# Side-chain replacements in a minibinder against anthranilate synthase component II

A tyrosine stood out in the binding site of anthranilate synthase component II from Pseudomonadota, with side chains along the third helix of an 88-residue minibinder gathered around it. All structures and effects on binding were computed, not measured.

Target sequence: MTRRHVLIIDNFDSFVFNVPQVMARAHDLTFDMVPNDAVEDRHLCLDRYSHVVISPGPGNPTDPADFGGSSRVIAFYAGRKPLLGICLGHQGIAAHFGARIETARRIMHGKSSRLEVTGDCPMFAGVGAPETMRYHSLVVAPGTLPPMFRVTAVTDDEHREIMAFSAPEQKIFALQFHPESVATPEGPRMLSNFLSIT

Starting binder, the first baseline: GITLDELAERLTRRLVEAGASPDENYSISEEELRRILREIRDEAREAGLEGSLEEFGFLFNLLISILIPQKHRRKVVEVFREVMAEVQ

Backbone model:
């Protein structure tokens, strides 16, 4: 089982194909891109994929009209196979397990943040204090992340905003920032690290 | 050149003028949306965008959340993807 078969749930992100394009540079893989409203398709077999990514996208992950079948995919993969949430997907994973989602104090549109890696996380293997590009209006409300999750990165500033969390025993990893962006230089390493988790 | 913020402001203004609204008053036709997006793309190219079109795409996700009712968002993103794919 040396080939990666990645399921990517498309939450209607403007450039969703950046994710598999970056991943494919580091690993031999195939992928399927499935819109969040097509998860119930009779031909989709969730069990066939080695990894799943819940994409960025517009809207609020607590609204089924915005998040669609992404929640069912989270429920299926948690504890079974590696699951990554990016931006909206990070928020949606947190909400799925009981965290509250709130409006950020500052809407992030094209702002870079240096991160402090605060927990041992395979996603950050070989990654120092990364610069990351942020495009989001929503955050996981501080103090509401369930105890199954460990915060693994925060902004390196006075605000210490949550930027990553994980539950390694459940194979769950979540990034608030965009690792697929050219403005996140260490992002390809993070995505390669994710694909190395089995 | 033009910044991502300046480009976003131009896009927001034109969408609102053409009938973008977060509620049931939304009235932009697909053809008008396509025309506006082409204009913005071409202005970014002419002025020299400080940033990438991919970064503008992430910013567009945020704009959709503010300006576009849920029932129209899939189509709006599909048009965006098509317009951005027209030019290399």

## Q to H at position 70 and F to I at position 80

Introducing H70 and I80 into helix 4 was expected to hurt binding. H70 still rested against target A65, but I80 only grazed target S14, whereas F80 had covered both S14 and F15. Helix 3 contacts also shifted, and neither replacement could be blamed alone.

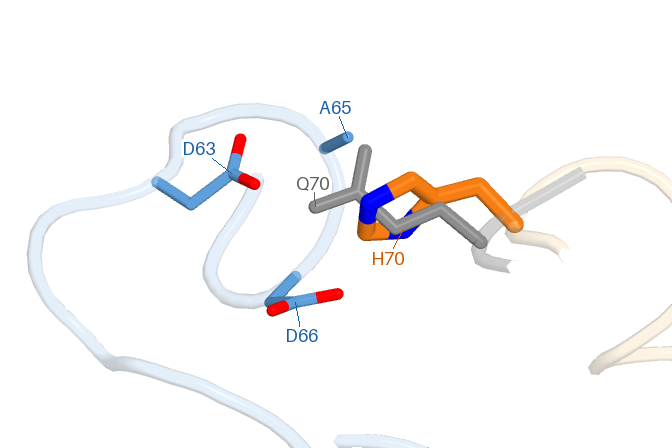
Q to H at position 70 near target D63, A65 and D66, with the old side chain gray, the new one orange and target residues blue. Dashes in these pictures mark polar contacts in a single prediction; some don't hold up in repeat predictions, and the text doesn't count them.

## L to I at position 62 and F to V at position 80

The mutant carrying I62 and V80 was predicted to bind less well. On helix 3, I62 preserved leucine's contacts with target Y135 and H136. V80 lost target F15 and scarcely reached S14, suggesting, without proving, that the smaller side chain at 80 was the problem.

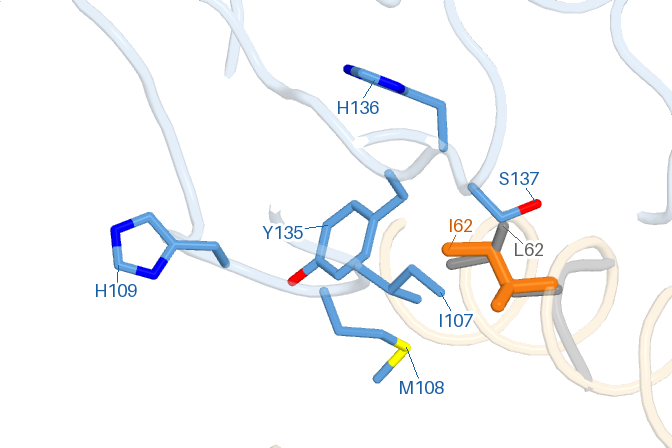
L to I at position 62, beside target H109, Y135 and H136.

## N to M at position 61

Methionine at this helix 3 position was expected to make little difference and was not kept. It gave up asparagine's hydrogen bonds to target D13 and S14 and its contact with P58, but still lay against D13 and G57. Those bonds appeared dispensable here.

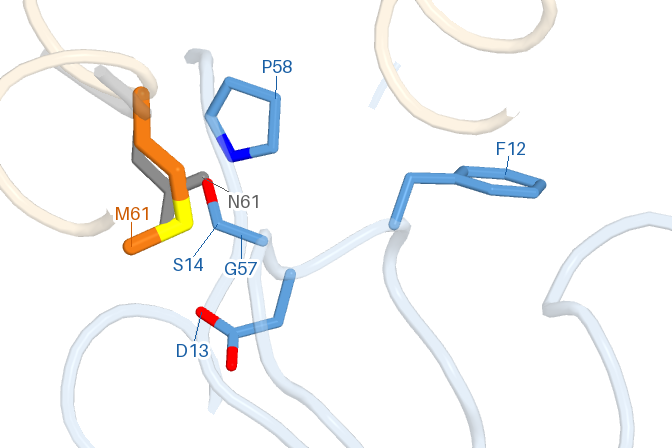
N to M at position 61, with target D13, S14, G57 and P58.

## L to K at position 53 and N to H at position 61

Together, K53 and H61 in helix 3 were expected to hurt. K53 met target F15 more fully than leucine had, while H61 kept the hydrogen bonds to target D13 and S14 but left G57 and P58. Losses elsewhere, including the bond from binder S65 to the target G59 backbone, may have contributed.

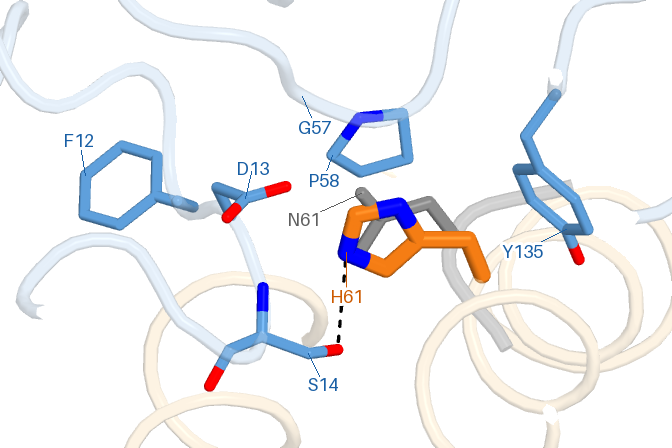
N to H at position 61, among target D13, S14, G57 and P58.

## E to A at position 54 and F to M at position 60

The helix 3 pair A54 and M60 was expected to help, and this mutant became the baseline. A54 settled against target F15, which glutamate had only brushed, while position 60 remained marginal to target S14. Binder E55 gained hydrogen bonds to target Y135 and S181, and binder D5 gained a salt bridge to target K111. A small nonpolar group plausibly suited the F15 ring, although alanine was not tested alone.

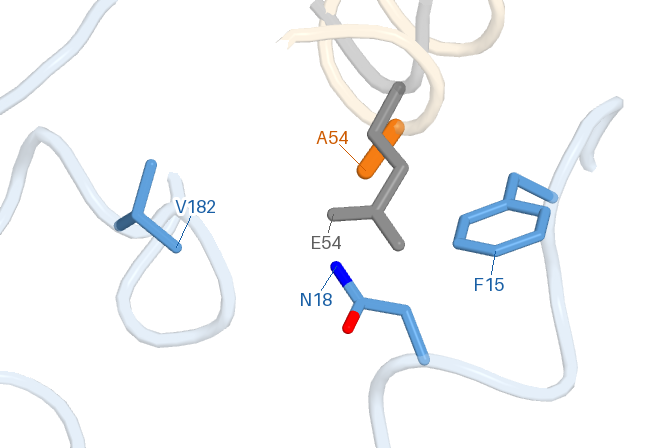
E to A at position 54, near target F15, N18 and V182.

## E to V at position 55 and F to W at position 80

Combining V55 with W80 was expected to hurt substantially. V55, on helix 3, still touched target Y135 but could not reproduce glutamate's hydrogen bonds to Y135 and S181. W80 leaned on target S14 as F80 had, making the missing polar bonds the likelier cause.

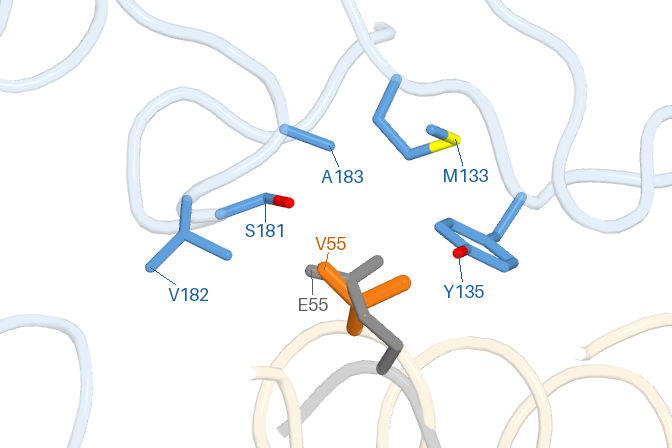
V in place of E at position 55, with target Y135, S181 and V182.

## E to R at position 55 and Q to L at position 70

With R55 and L70, binding was expected to suffer badly. In the baseline, E55 had hydrogen-bonded to target Y135 and S181, and Q70 to the target A65 backbone. The replacements reversed one charge and removed an amide, but the mutant could not be placed reliably, leaving its contacts unknown.

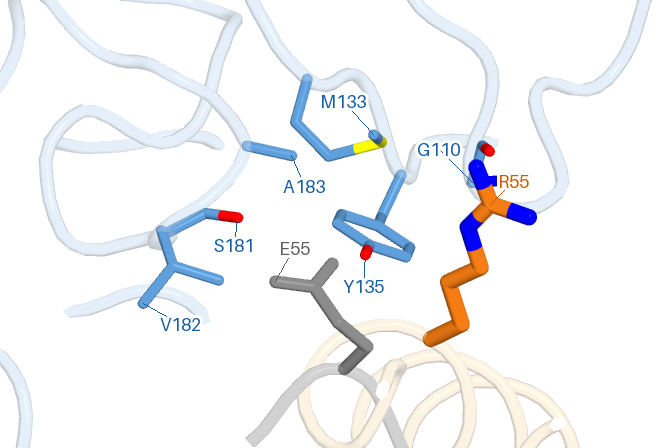
E to R at position 55, shown with target Y135, S181 and V182.

## R to W at position 74

Tryptophan at this helix 4 position was expected to hurt severely. It retained contact with target F12 but lost arginine's salt bridge to D37 and hydrogen bonds to N36 and the A65 backbone. Aromatic packing apparently could not substitute for that polar network.

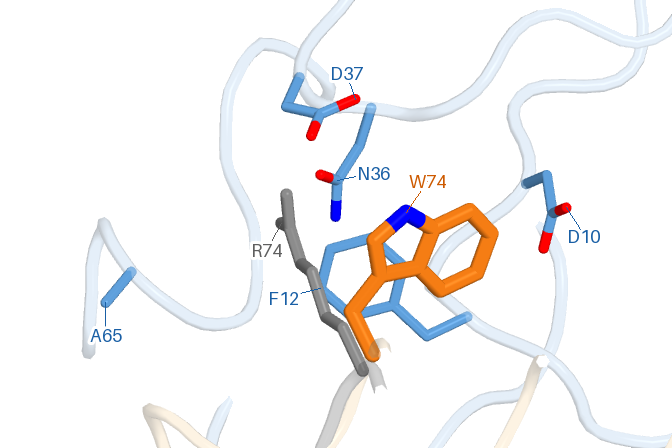
R to W at position 74, beside target F12, N36, D37 and A65.

## F to R at position 58

Arginine at position 58 of helix 3 was expected to help and entered the baseline. It preserved phenylalanine's packing against target Y135, H178, E180 and S181, while adding a salt bridge to E180 and a hydrogen bond to N18. The gain probably came from filling the same space while complementing the acid there.

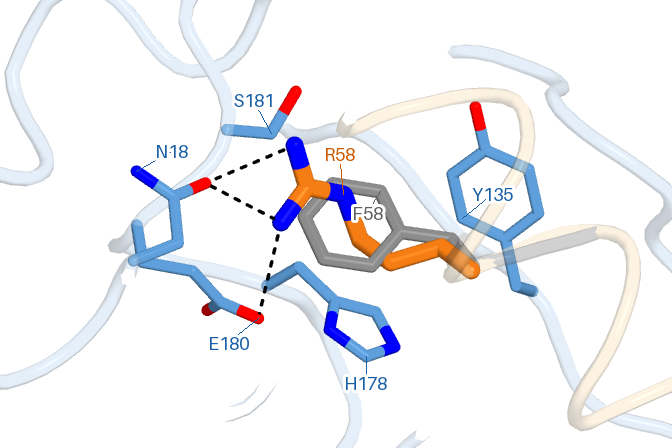
F to R at position 58, among target N18, Y135, H178 and E180.

## L to V at position 62 and R to N at position 81

V62 and N81 together were expected neither to help nor to hurt, so the baseline stood. V62 kept target H136 but exchanged I107, H109 and S137 for Y135. On helix 4, N81 traded a salt bridge with target D10 and a bond to the D13 backbone for a hydrogen bond to S14. Gains may have offset losses.

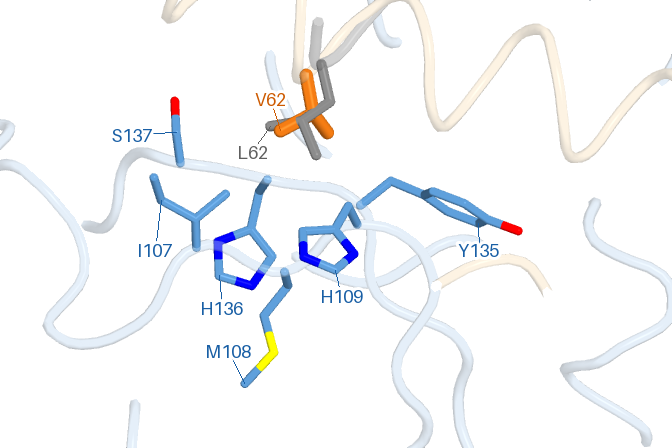
L to V at position 62, with target I107, H109, Y135 and H136.

## L to S at position 4

Serine in helix 1 left predicted binding about the same and was not adopted. Leucine had only skimmed target H109, G110, M133 and Y135, and serine skimmed just H109 and G110, consistent with a peripheral position.

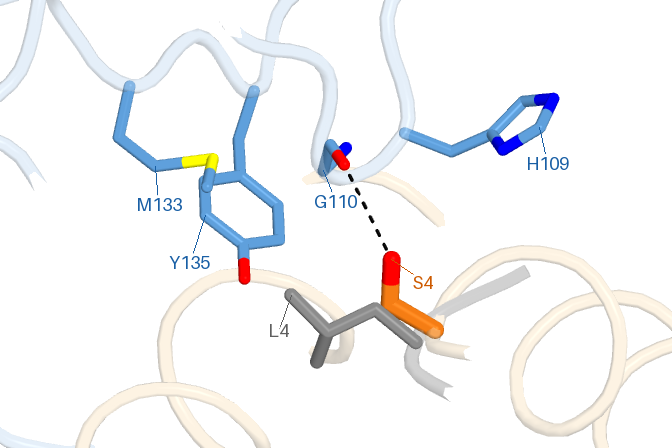
L to S at position 4, near target H109, G110, M133 and Y135.

## R to K at position 73 and R to E at position 74

The helix 4 neighbours K73 and E74 were expected to hurt greatly. K73 maintained the salt bridge to target D66. E74 still touched target F12 but put a negative charge beside D37, arginine's former partner. Repulsion there was the likely culprit, on top of the lost salt bridge also seen with tryptophan.

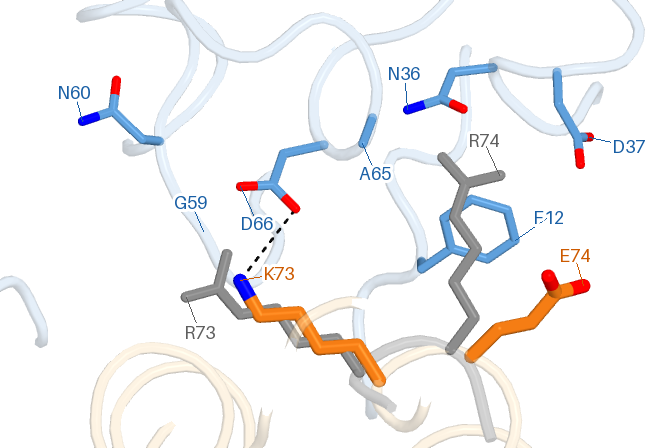
R to K at position 73 and R to E at position 74, with target F12, D37 and D66.

## A to E at position 8 and F to E at position 80

Glutamates at both positions were expected to do considerable harm. E8, on helix 1, contacted target H109 as alanine had, while E80 replaced packing against target S14 with a hydrogen bond. These contacts did not explain so large a loss.

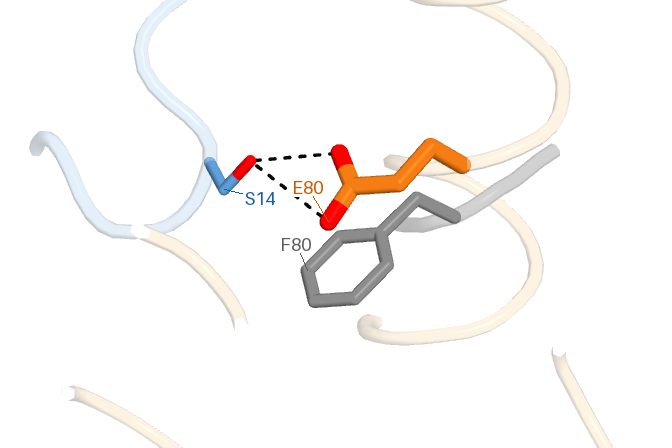
F to E at position 80, next to target S14.

## L to I at position 15 and F to L at position 56

I15 in helix 1 and L56 in helix 3 were jointly expected to help, and both joined the baseline. Neither position contacted the target consistently, before or after. Binder A54 now reached target N18, and binder E55 bonded to the target V182 backbone, although the salt bridge to target K111 disappeared. Repacking within the binder may have adjusted how helix 3 sat.

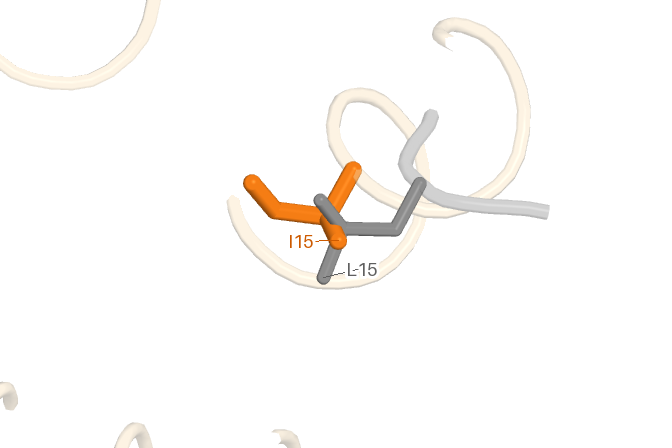
L to I at position 15, with no target residue close enough to draw.

## R to H at position 58 and L to M at position 59

Placing H58 and M59 in helix 3 was expected to hurt. H58 formed a hydrogen bond rather than a salt bridge with target E180 and lost N18 and S181. M59 kept target Y135 and added H109. The shorter, largely neutral histidine was the more plausible cause.

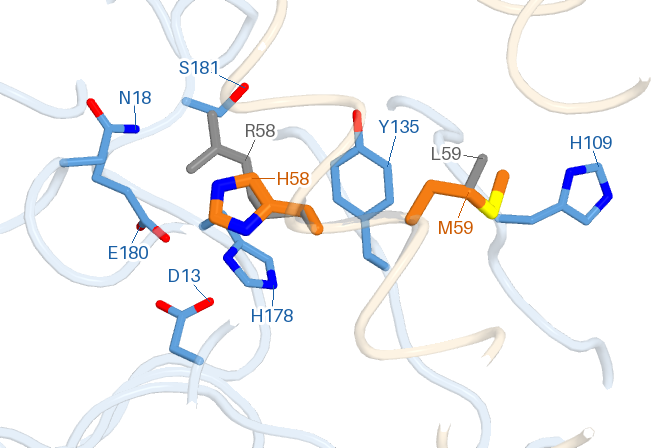
R to H at position 58 and L to M at position 59, with target N18, H109, Y135 and E180.

## The final design and the target's preferences

The best design carried L to I at position 15, E to A at 54, F to L at 56, F to R at 58 and F to M at 60. It was predicted to bind far better than the start, through a confidently modelled interface.

Final sequence: GITLDELAERLTRRIVEAGASPDENYSISEEELRRILREIRDEAREAGLEGSLAELGRLMNLLISILIPQKHRRKVVEVFREVMAEVQ

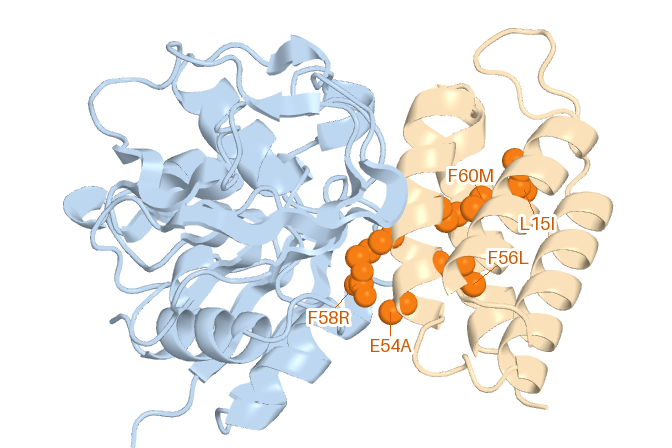
The final complex, with the target pale blue, the binder pale orange and side chains that differ from the start as orange spheres.

The predictions favored polar anchors on binder helices 3 and 4: glutamate at 55 to accept hydrogen bonds from target Y135, S181 and the V182 backbone, and arginines at 58 and 74 to pair with target E180 and D37, respectively. Single replacements supported both arginines. Support for E55, for a small nonpolar residue at 54 against target F15, and for phenylalanine at 80 against target S14 came only from paired replacements.

Binder positions 4, 61, 62 and 81 tolerated some change. The predictions argued against removing or reversing the charge at 55 or 74 and against giving up arginine at 58, and every mutant lacking F80 was expected to bind less well.